# Designing an antibody against the Phe38 face of 4-oxalocrotonate tautomerase

Phe38 is the most distinctive residue of this site: an aromatic side chain beside Pro35 and Pro36, within reach of a binder. The target is 4-oxalocrotonate tautomerase from Enterobacterales. Nearby, its helices present an acidic pair (Asp18, Asp19), a lysine (Lys15), a small greasy patch (Ala21, Ile23, Ile25), and His26 with Glu27.

Target sequence: MPHINMKHFPSLTNKQRDDLASIFIHEISRIVNCPPEFISVAFEPVEPEIWMNDIYQNEILQKKQFTHTFPNYNVTTEKASK

The binder is an antibody Fv. HC marks its heavy chain and LC its light chain; residues without a tag belong to the target. Numbering runs sequentially along each chain.

Starting design: VH: QVQLVQSGAEVKKPGSSVKVSCKASGGNFRRSVISWVRQAPGQGLEWMGWIIVNIGRTNYAQKFQGRVIITADESSNTAYMELNSLKSEDTAVYYCAKAKDSGGIHVYQNLGGDLSIWGQGTMVTVSS VL: DIVLTQTPLSLPVSLGDQASISCRSSQSLDYMGMLTRLHWYLQKPGQSPKLLIYKASNRASGVPDRFSGSGSGTDFTLKISRVEAEDLGVYFCSQTDNHVRLTFGAGTKLELK

Predicted complex (target, then binder):
């Protein structure tokens, strides 16, 4: 019963979402040995202006026990640069 | 209304190859999974493989692994099945088939095998 | 590979009879009590197969209610409550496994006595 919620910048196109969903469903079904019908995929657009607070701080860092792979942002210079 | 229209009948010699086309009209070809199923005269249905069109991924029945190549061309809404090293036992009607398209805003990759839309079939005869 | 065994291979009937066709799977087709990818098709002479029943018991669009599917696990049944001339042909069951590979039963020919 896997569920993927992909949070992303709003620039993701419908074609990109379709292709990603097909890849996620197929590969999860193959690797986990789970029927495709049990897999759900959501695409949740998030504005760039709130990404560092809502996603980086409140999801990636806050839920680090579940975060398999961390991003490699230049976070320590984020306040000084754009 | 989705339709699948296949290329015409072919007569081939043993050792040669055949490439059958399957043109989709109506519906959403990119979201389709196209299966190929064959039927020898007087015999049952035999699944050969499928392609997930938008990502180009294939899965082949063990019996055909190494002899079958399934492809899709999004620009022409056409899927192809190529069967190599033909033998007399490859004489059959070859079908392409797919599940019904998803409605509404939710898109499904229909890998459940409920094939509601079939091409008309392509007779391939392999004889010396 | 999952093997589907259909019985009988030939089923002679008179019009108006009830008909019953069995499909037995070499392993359970039940996934967590929530999914059974067992389907039924009818192929009339000279035609492509037509989907009748999907996921064991669901009628496909346009299929008359005299057709019903039932069963779970390894044992599945297609029933026709009152056979009509248009129902004659070969019936196939099919399944899709967890690796998304399809297999078909050998077929059951429904024919007039």
């Amino acid at each position: 019963m896997p569920h993927i919620n992909m949070k992303h910048f709003p620039s993701l196109t419908n074609k990109q979402r379709d292709d990603l969903a097909s890849i996620f469903i197929h590969e999860i079904s193959r690797i986990v040995n789970c029927p495709p019908e049990f897999i759900s995929v959501a695409f949740e657009p998030v504005e760039p202006e709130i990404w560092m607070n809502d996603i980086y701080q409140n999801e990636i860092l806050q839920k680090k026990q579940f975060t398999h792979t961390f991003p490699n942002y230049n976070v320590t210079t984020e306040k000084a640069s754009k | 209304q989705v339709q699948l229209v296949q290329s015409g009948a072919e007569v081939k010699k043993p050792g040669s190859s055949v490439k059958v086309s399957c043109k989709a009209s109506g519906g959403n070809f990119r979201r389709s999974v196209i299966s190929w199923v064959r039927q020898a005269p007087g015999q049952g249905l035999e699944w050969m493989g499928w392609i997930i069109v938008n990502i180009g991924r294939t899965n082949y029945a063990q019996k055909f692994q190494g002899r079958v190549i399934i492809t899709a061309d999004e620009s022409s809404n056409t899927a192809y099945m190529e069967l190599n090293s033909l033998k007399s036992e490859d004489t059959a009607v070859y079908y392409c088939a797919k599940a019904k398209d998803s409605g509404g805003i939710h898109v499904y990759q229909n890998l459940g095998g409920d094939l509601s839309i079939w091409g008309q079939g392509t007779m391939v005869t392999v004889s010396s | 590979d999952i093997v589907l065994t259909q019985t009988p291979l030939s089923l002679p009937v008179s019009l108006g009879d009830q008909a019953s066709i069995s499909c037995r799977s070499s392993q359970s087709l039940d996934y967590m009590g929530m999914l059974t990818r067992l389907h039924w098709y009818l192929q009339k002479p000279g035609q492509s197969p037509k989907l009748l029943i999907y996921k064991a018991s669901n009628r496909a669009s346009g299929v008359p209610d005299r057709f019903s599917g039932s069963g779970s696990g390894t044992d599945f049944t297609l029933k026709i409550s009152r056979v009509e001339a248009e129902d004659l042909g070969v019936y196939f069951c099919s399944q899709t496994d967890n690796h998304v590979r399809l297999t078909f039963g050998a077929g059951t020919k429904l024919e007039l006595k």

All structures and outcomes here are computed by a prediction model; no assay has measured any of them. In the starting model, HC Arg30 and HC Arg31 pair with Asp19 and Asp18, HC Ile52 and HC Ile55 pack on the helices, and the first light-chain loop surrounds Phe38. Each round below is compared with the working design, the best found so far.

## 1. HC Ile52Thr/Arg57His

Should the binder carry HC Ile52Thr/Arg57His, its affinity for the target is predicted to fall. The working design stays as it was. Before the change, HC Ile52 packs on His26, while HC Arg57 packs on His26 and forms a salt bridge with Glu27. The new model is too uncertain to show what replaces these contacts. Histidine carries less positive charge than arginine, which may weaken the pairing with Glu27, but the two changes cannot be separated.

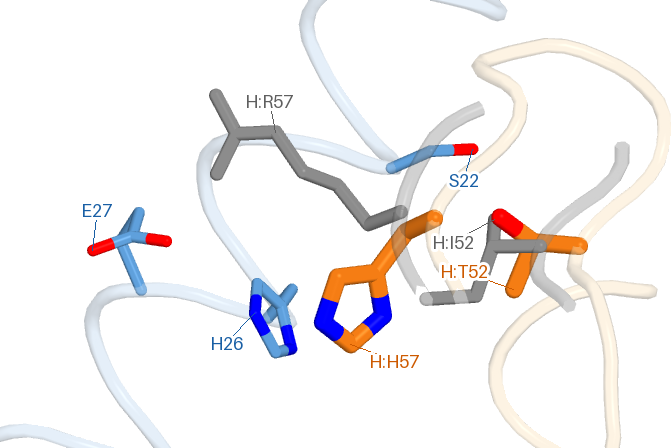
Close-up of HC Ile52Thr/Arg57His near the target's Ser22, His26 and Glu27, with the old side chains gray, the new ones orange and the target's residues blue. These views use one predicted model apiece and draw its polar contacts as dashes; a bond that most other predictions lack is treated as absent in the text.

## 2. HC Ile55Leu/Gly112Asn

Under the HC Ile55Leu/Gly112Asn variant, interaction with the target is predicted to be disfavoured, and the working design is kept. HC Ile55 originally packs on Asp19, Ser22 and Ile23, and HC Gly112 only brushes Glu37. No reliable arrangement emerges for either replacement. Leucine is as greasy as isoleucine but branches differently, so shape may matter here; the asparagine could equally be responsible.

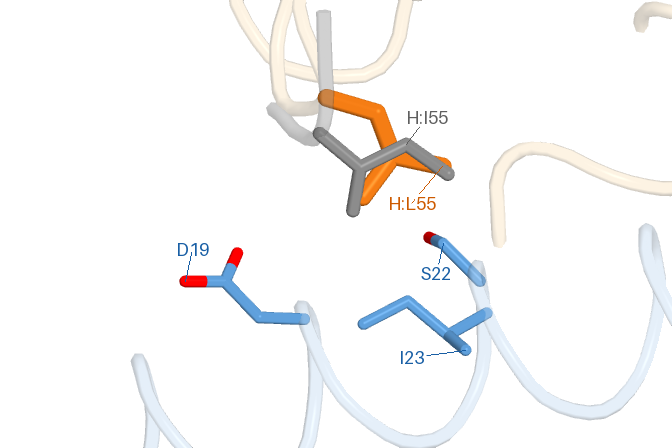
Close-up of HC Ile55Leu near the target's Asp19, Ser22 and Ile23.

## 3. HC Ile55Val/LC Arg37Asn

Let's talk about HC Ile55Val/LC Arg37Asn: it is predicted to leave binding to the target about the same, so the working design does not change. HC Val55 keeps all three contacts of the isoleucine, with Asp19, Ser22 and Ile23. LC Arg37 gives up its salt bridge with Glu37 for a hydrogen bond from asparagine. Meanwhile LC Lys55 forms a salt bridge with Glu37 and LC Asn98 engages Asn33, while HC Arg57 stops packing on His26. The new lysine pairing plausibly offsets the charge lost at LC position 37.

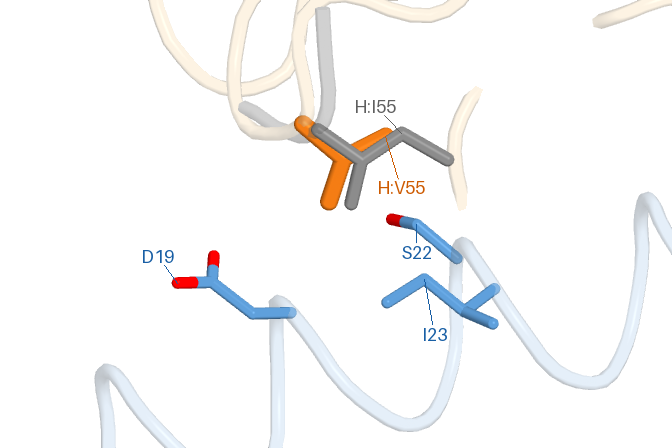
Close-up of HC Ile55Val near the target's Asp19, Ser22 and Ile23.

## 4. LC Leu35Pro/Arg37Ser

Due to LC Leu35Pro/Arg37Ser, the interaction is predicted to be essentially undisturbed, and the working design stands. This is surprising from the side chains alone: LC Leu35 loses its packing on Pro35, Glu37 and Phe38, and LC Arg37 its salt bridge with Glu37, with neither replacement making steady contact. The binder, however, shifts on the target. LC Lys55 now pairs with Glu37, LC Tyr31 reaches Cys34 and LC Asn98 packs on Asn33, though HC Arg57 leaves His26 and LC Met34 leaves Met1. The gains may roughly balance the losses.

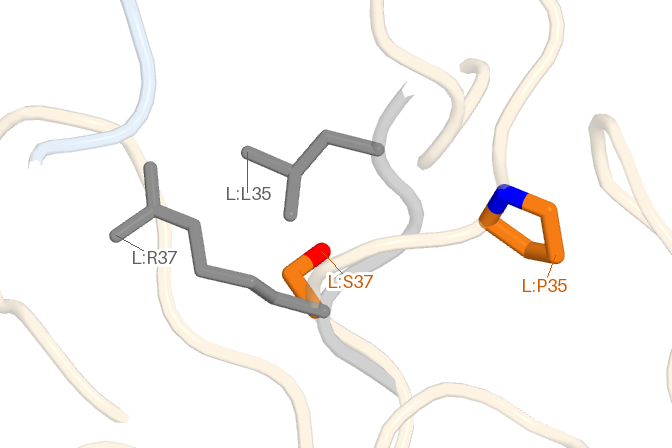
Close-up of LC Leu35Pro/Arg37Ser, with the old binder laid onto the new pose and no target residue close enough to be drawn.

## 5. HC Asn54Ser/LC Val100Ile

Should the binder carry HC Asn54Ser/LC Val100Ile, its affinity for the target is predicted to fall; the working design is retained. HC Asn54 starts with hydrogen bonds to the backbone of Asp18 and to Ser22, and LC Val100 packs on Pro36. The replacements cannot be placed with confidence. Serine is shorter than asparagine and may not span both partners, but the light-chain change could also contribute.

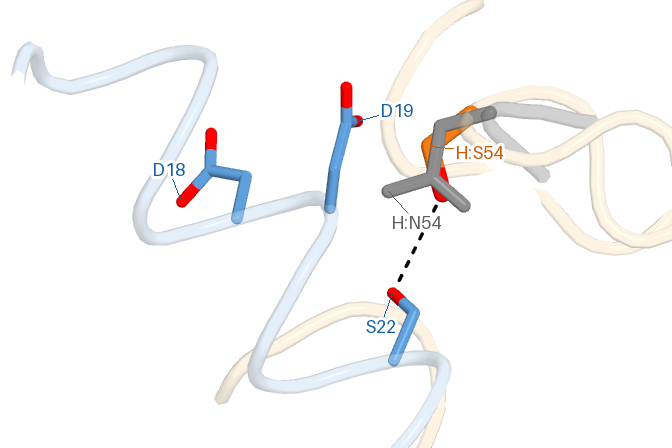
Close-up of HC Asn54Ser near the target's Asp18, Asp19 and Ser22.

## 6. HC Leu111Phe/LC Arg37Lys

Under the HC Leu111Phe/LC Arg37Lys variant, interaction with the target is predicted to be favoured, and both changes enter the working design. HC Leu111 packs only on Pro36; HC Phe111 covers Pro36 and Ile25. LC Lys37 keeps the salt bridge with Glu37 and also packs on it, and the backbone of LC Asn98 gains a hydrogen bond to Ser29. The larger aromatic side chain probably buries more greasy surface, though its share of the gain is not isolated.

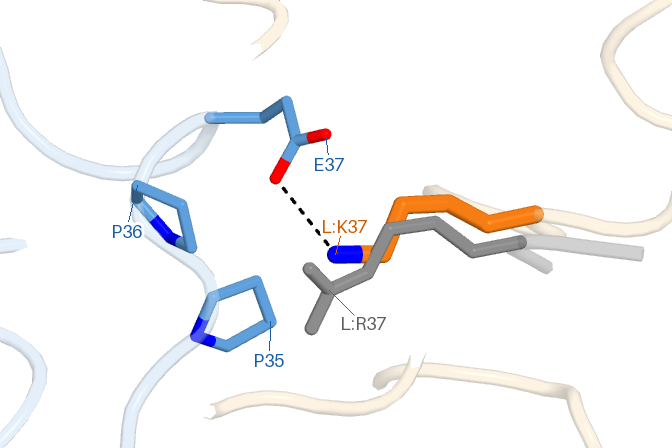
Close-up of LC Arg37Lys near the target's Pro35, Pro36 and Glu37.

## 7. HC Ile105Asn/Tyr108Asn/Asn110Ser/Gly112Ser

Let's talk about HC Ile105Asn/Tyr108Asn/Asn110Ser/Gly112Ser: it is predicted to help binding to the target, and all four changes are carried forward. None of the original residues holds a steady contact. Afterwards HC Asn108 hydrogen-bonds to the backbone of Ile39 and HC Ser112 grazes Glu37, while positions 105 and 110 remain without contact. Neighbours gain too: HC Val107 packs on Ile25 and HC Phe111 on Ser22. The changes may let the loop settle more closely, but which of them matters is unknown.

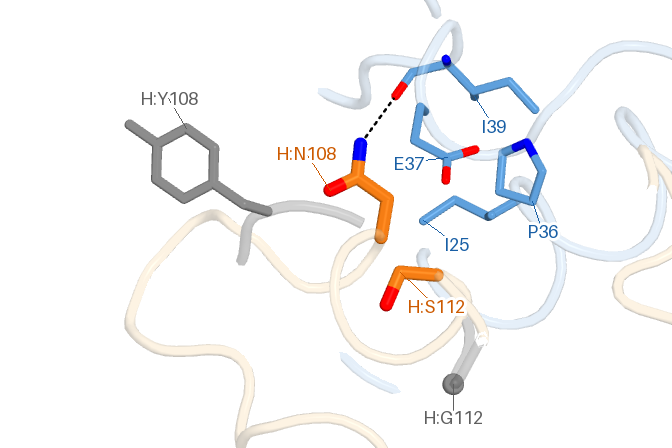
Close-up of HC Tyr108Asn/Gly112Ser near the target's Ile25, Pro36, Glu37 and Ile39, with the old binder laid onto the new pose.

## 8. HC Val107Leu/LC Tyr31Lys

Due to HC Val107Leu/LC Tyr31Lys, the interaction is predicted to be reinforced, and the working design takes on both changes. HC Val107 packs on Ile25; HC Leu107 adds Ala21. LC Lys31 packs on Pro35 and Phe38, just as the tyrosine does. The longer greasy side chain at HC position 107 is the likelier source of the gain, since only there do the contacts grow.

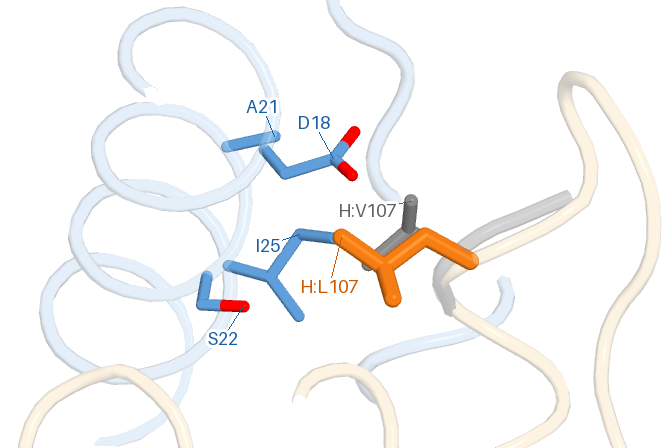
Close-up of HC Val107Leu near the target's Asp18, Ala21, Ser22 and Ile25.

## 9. HC Arg30Pro/Phe111Tyr

Should the binder carry HC Arg30Pro/Phe111Tyr, its affinity for the target is predicted to hold about steady. The working design remains in place. HC Arg30 packs on Lys15 despite their like charges and forms a salt bridge with Asp19; HC Pro30 does neither. HC Tyr111 keeps Ile25 and Pro36 but drops Ser22. In partial return, HC Glu74 forms a salt bridge with Lys15, an opposite-charge pairing that may make up for the lost arginine.

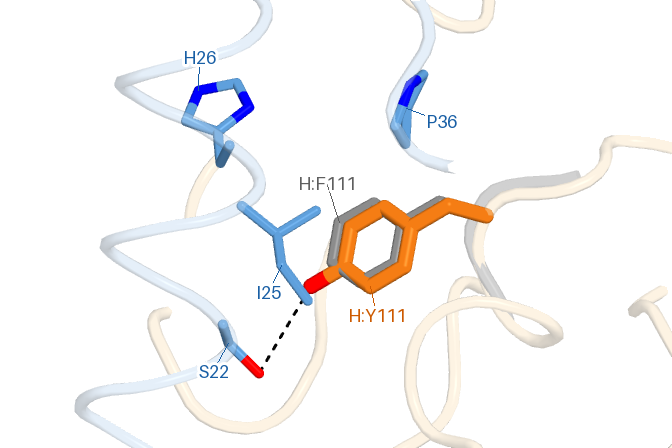
Close-up of HC Phe111Tyr near the target's Ser22, Ile25, His26 and Pro36.

## 10. HC Trp50Leu/Asn54Ser/Arg57Thr/Phe111Met

Under the HC Trp50Leu/Asn54Ser/Arg57Thr/Phe111Met variant, interaction with the target is predicted to be strongly disfavoured, so none of it is kept. HC Trp50 loses its light touch on His26. HC Ser54 keeps a hydrogen bond to Ser22 but not those to Asp19 and the backbone of Asp18. HC Thr57 still packs on His26 without the salt bridge to Glu27, and HC Met111 gives up Ser22. HC Ile55 moves from Asp19 to His26, and HC Ser112 gains a hydrogen bond to Glu37. The lost polar and charged pairings probably outweigh these gains, but no single change can be blamed.

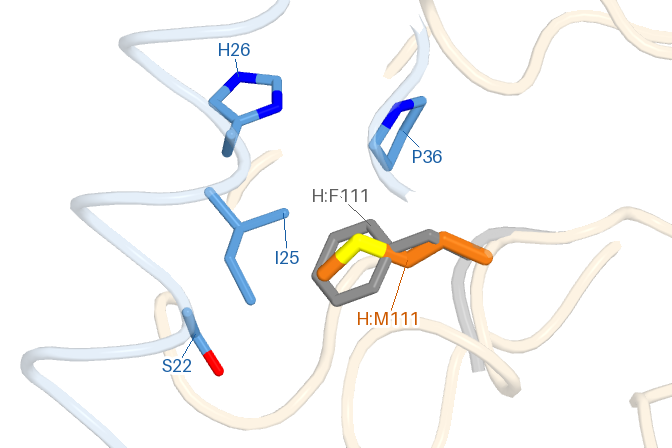
Close-up of HC Phe111Met near the target's Ser22, Ile25, His26 and Pro36.

## 11. HC Ser102Pro/LC Lys31Tyr

Let's talk about HC Ser102Pro/LC Lys31Tyr: it is predicted to help binding to the target, and the working design adopts both changes, returning LC position 31 to its original tyrosine. The contacts do not explain the improvement. HC position 102 touches nothing steadily before or after, LC Tyr31 packs on the same Pro35 and Phe38 as the lysine, and LC His99 even stops packing on the target's Arg30. Proline may stiffen the heavy-chain loop, but that remains a guess.

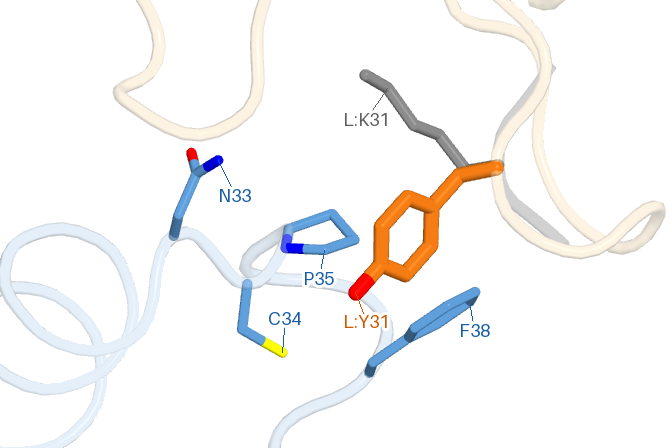
Close-up of LC Lys31Tyr near the target's Asn33, Cys34, Pro35 and Phe38.

## 12. HC Ile52Tyr/Leu107Ser

Due to HC Ile52Tyr/Leu107Ser, the interaction is predicted to be severely undermined, and the working design is left alone. HC Ile52 packs on His26, and HC Leu107 on Ala21, Ser22 and Ile25. The model gives no trustworthy placement for the new side chains. Serine is small and polar, so it probably cannot replace leucine's greasy packing; the bulkier tyrosine may add to the damage.

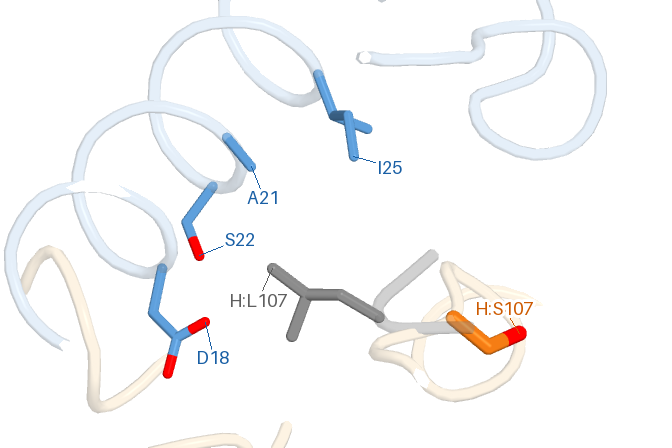
Close-up of HC Leu107Ser near the target's Asp18, Ala21, Ser22 and Ile25.

## 13. HC Arg31Lys/Ile52Leu

Should the binder carry HC Arg31Lys/Ile52Leu, its affinity for the target is predicted to fall, and the working design persists. HC Arg31 forms a salt bridge with Asp18, whereas HC Lys31 only grazes it. HC Leu52 keeps His26 and adds Ser22, but HC Phe111 loses its own packing on Ser22. The weakened charge pairing is a plausible cause, as lysine has the right charge but a different shape.

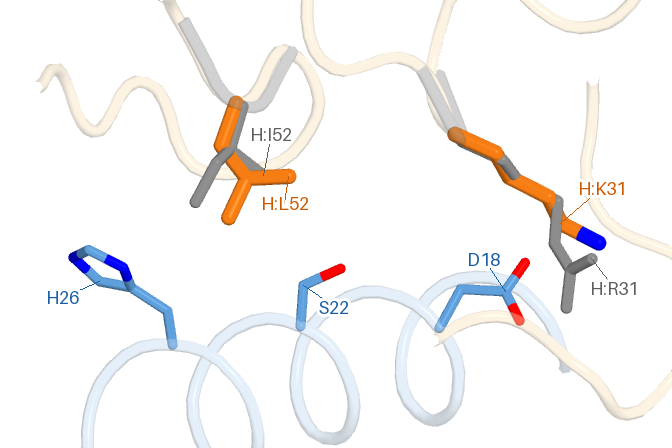
Close-up of HC Arg31Lys/Ile52Leu near the target's Asp18, Ser22 and His26.

## 14. HC Arg30Ser/Arg31Asn/Ile55Phe/LC Asn98Thr

Under the HC Arg30Ser/Arg31Asn/Ile55Phe/LC Asn98Thr variant, interaction with the target is predicted to be strongly disfavoured; the working design is unchanged. HC Ser30 merely skims Lys15, without the arginine's salt bridge to Asp19. HC Asn31 swaps its salt bridge with Asp18 for a hydrogen bond and packing. HC Phe55 reaches Glu27 but leaves Asp19 and Ser22, and HC Asn54 loses the Asp18 backbone. LC Thr98 holds Asn33 and Pro35, drops Cys34, and gains a backbone hydrogen bond to Ser29. New contacts from HC Glu74 to Lys15, HC Leu107 to Asp18 and HC Asn108 to Ile25 do not rescue the prediction. Losing two positive charges opposite two aspartates probably costs the most.

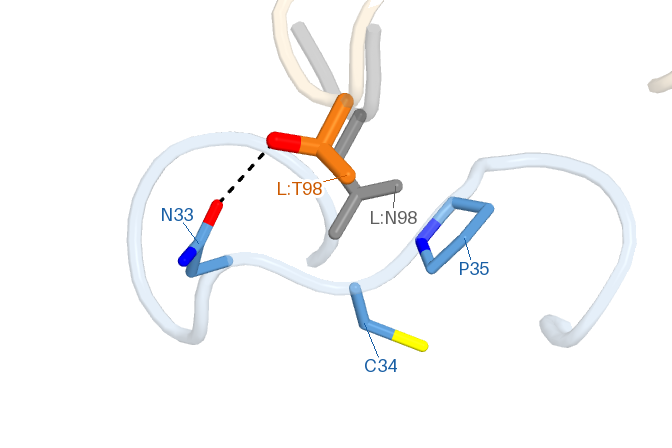
Close-up of LC Asn98Thr near the target's Asn33, Cys34 and Pro35.

## 15. HC Arg57Asn/Asn108Tyr/LC Lys37Tyr/Asn98Tyr

Let's talk about HC Arg57Asn/Asn108Tyr/LC Lys37Tyr/Asn98Tyr: it is predicted to hurt binding to the target badly, and the working design carries on without it. HC Asn57 scarcely meets His26 and Glu27, where arginine packs and forms a salt bridge. HC Tyr108 packs on Pro36 and Glu37, more firmly than the asparagine. LC Tyr37 packs on Pro36 but has only a hydrogen bond to Glu37. LC Tyr98 loses the Asn33 backbone and Cys34, despite a new backbone hydrogen bond to Ser29. LC Tyr31 gains Cys34, while LC Met32 leaves Phe38 and LC Val100 leaves Pro36. Two lost salt bridges to glutamates may outweigh the added aromatic packing.

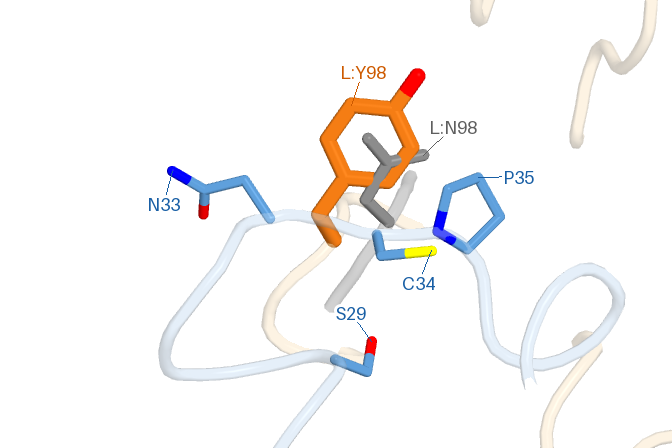
Close-up of LC Asn98Tyr near the target's Ser29, Asn33, Cys34 and Pro35.

## 16. HC Asn108Gly/LC Lys37Arg/His99Asn/Val100Met

Due to HC Asn108Gly/LC Lys37Arg/His99Asn/Val100Met, the interaction is predicted to be heavily undermined, and the working design keeps its own residues. LC Arg37 retains both the packing and the salt bridge with Glu37, and LC Met100 still packs on Pro36. HC Gly108 keeps only a faint touch on Ile25, losing those on Pro36, Glu37 and Ile39. LC Asn99 gives up the hydrogen bond to Asn33 and just grazes Ser29 and the target's Arg30, while the backbone of LC Asn98 gains one to Ser29. These modest losses do not fully explain so large a drop.

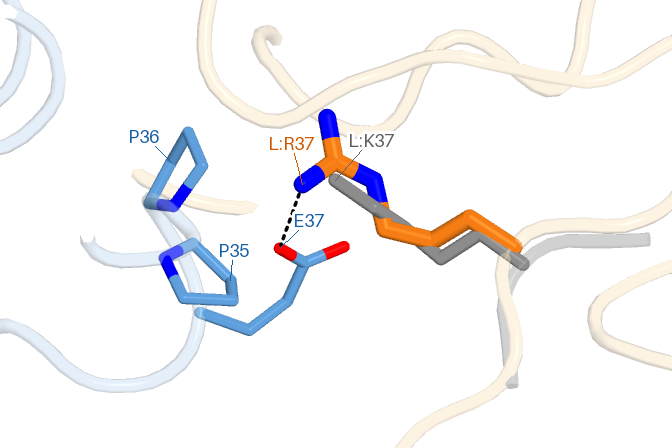
Close-up of LC Lys37Arg near the target's Pro35, Pro36 and Glu37.

## The final design

The best design is the one standing after round 11, and it is predicted to bind far better than the start. It differs by HC Ser102Pro/Ile105Asn/Val107Leu/Tyr108Asn/Asn110Ser/Leu111Phe/Gly112Ser and LC Arg37Lys.

Final design: VH: QVQLVQSGAEVKKPGSSVKVSCKASGGNFRRSVISWVRQAPGQGLEWMGWIIVNIGRTNYAQKFQGRVIITADESSNTAYMELNSLKSEDTAVYYCAKAKDPGGNHLNQSFSGDLSIWGQGTMVTVSS VL: DIVLTQTPLSLPVSLGDQASISCRSSQSLDYMGMLTKLHWYLQKPGQSPKLLIYKASNRASGVPDRFSGSGSGTDFTLKISRVEAEDLGVYFCSQTDNHVRLTFGAGTKLELK

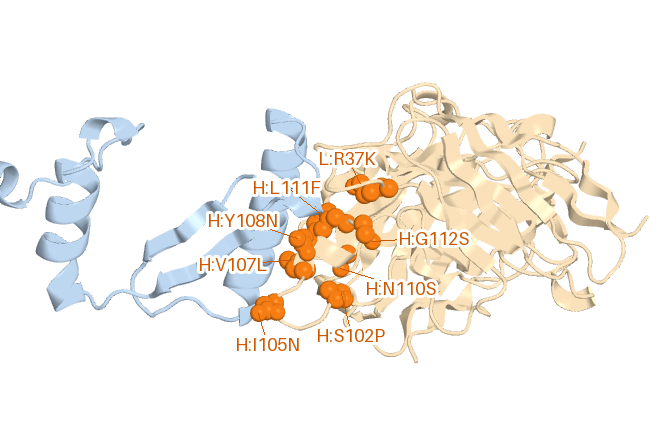
The whole final complex, with the target pale blue, the binder pale orange and the side chains that differ from the start as orange spheres.

## What this target wants from a binder

The predictions favor greasy side chains over the helical patch. Leucine at HC position 107 covers Ala21, Ser22 and Ile25, and phenylalanine at HC position 111 spans Ser22, Ile25 and Pro36. Tyrosine at 111 appears in a neutral round; methionine appears only in a heavily losing one. Isoleucine suits HC position 52, where every replacement tried sits in a losing round. At HC position 55 valine is tolerated, while leucine and phenylalanine accompany losses.

They also favor positive charge opposite the acidic residues: arginine at HC position 31 for Asp18 and at HC position 57 for Glu27. HC Arg30 looks more replaceable, since proline there comes with no clear loss. Asparagine at HC position 54 is worth keeping for its hydrogen bonds, as serine appears only in losing rounds.

On the light chain, position 31 packs on Pro35 and Phe38 as either tyrosine or lysine, and lysine at position 37 serves Glu37 well, although early rounds tolerate uncharged residues there. Asparagine at 98, histidine at 99 and valine at 100 are the safer choices around Asn33 and Pro36.

What to avoid is trimming greasy contacts to small polar ones, or removing several charged pairings at once. Because every round combines changes, these are leanings for single positions, not proven rules.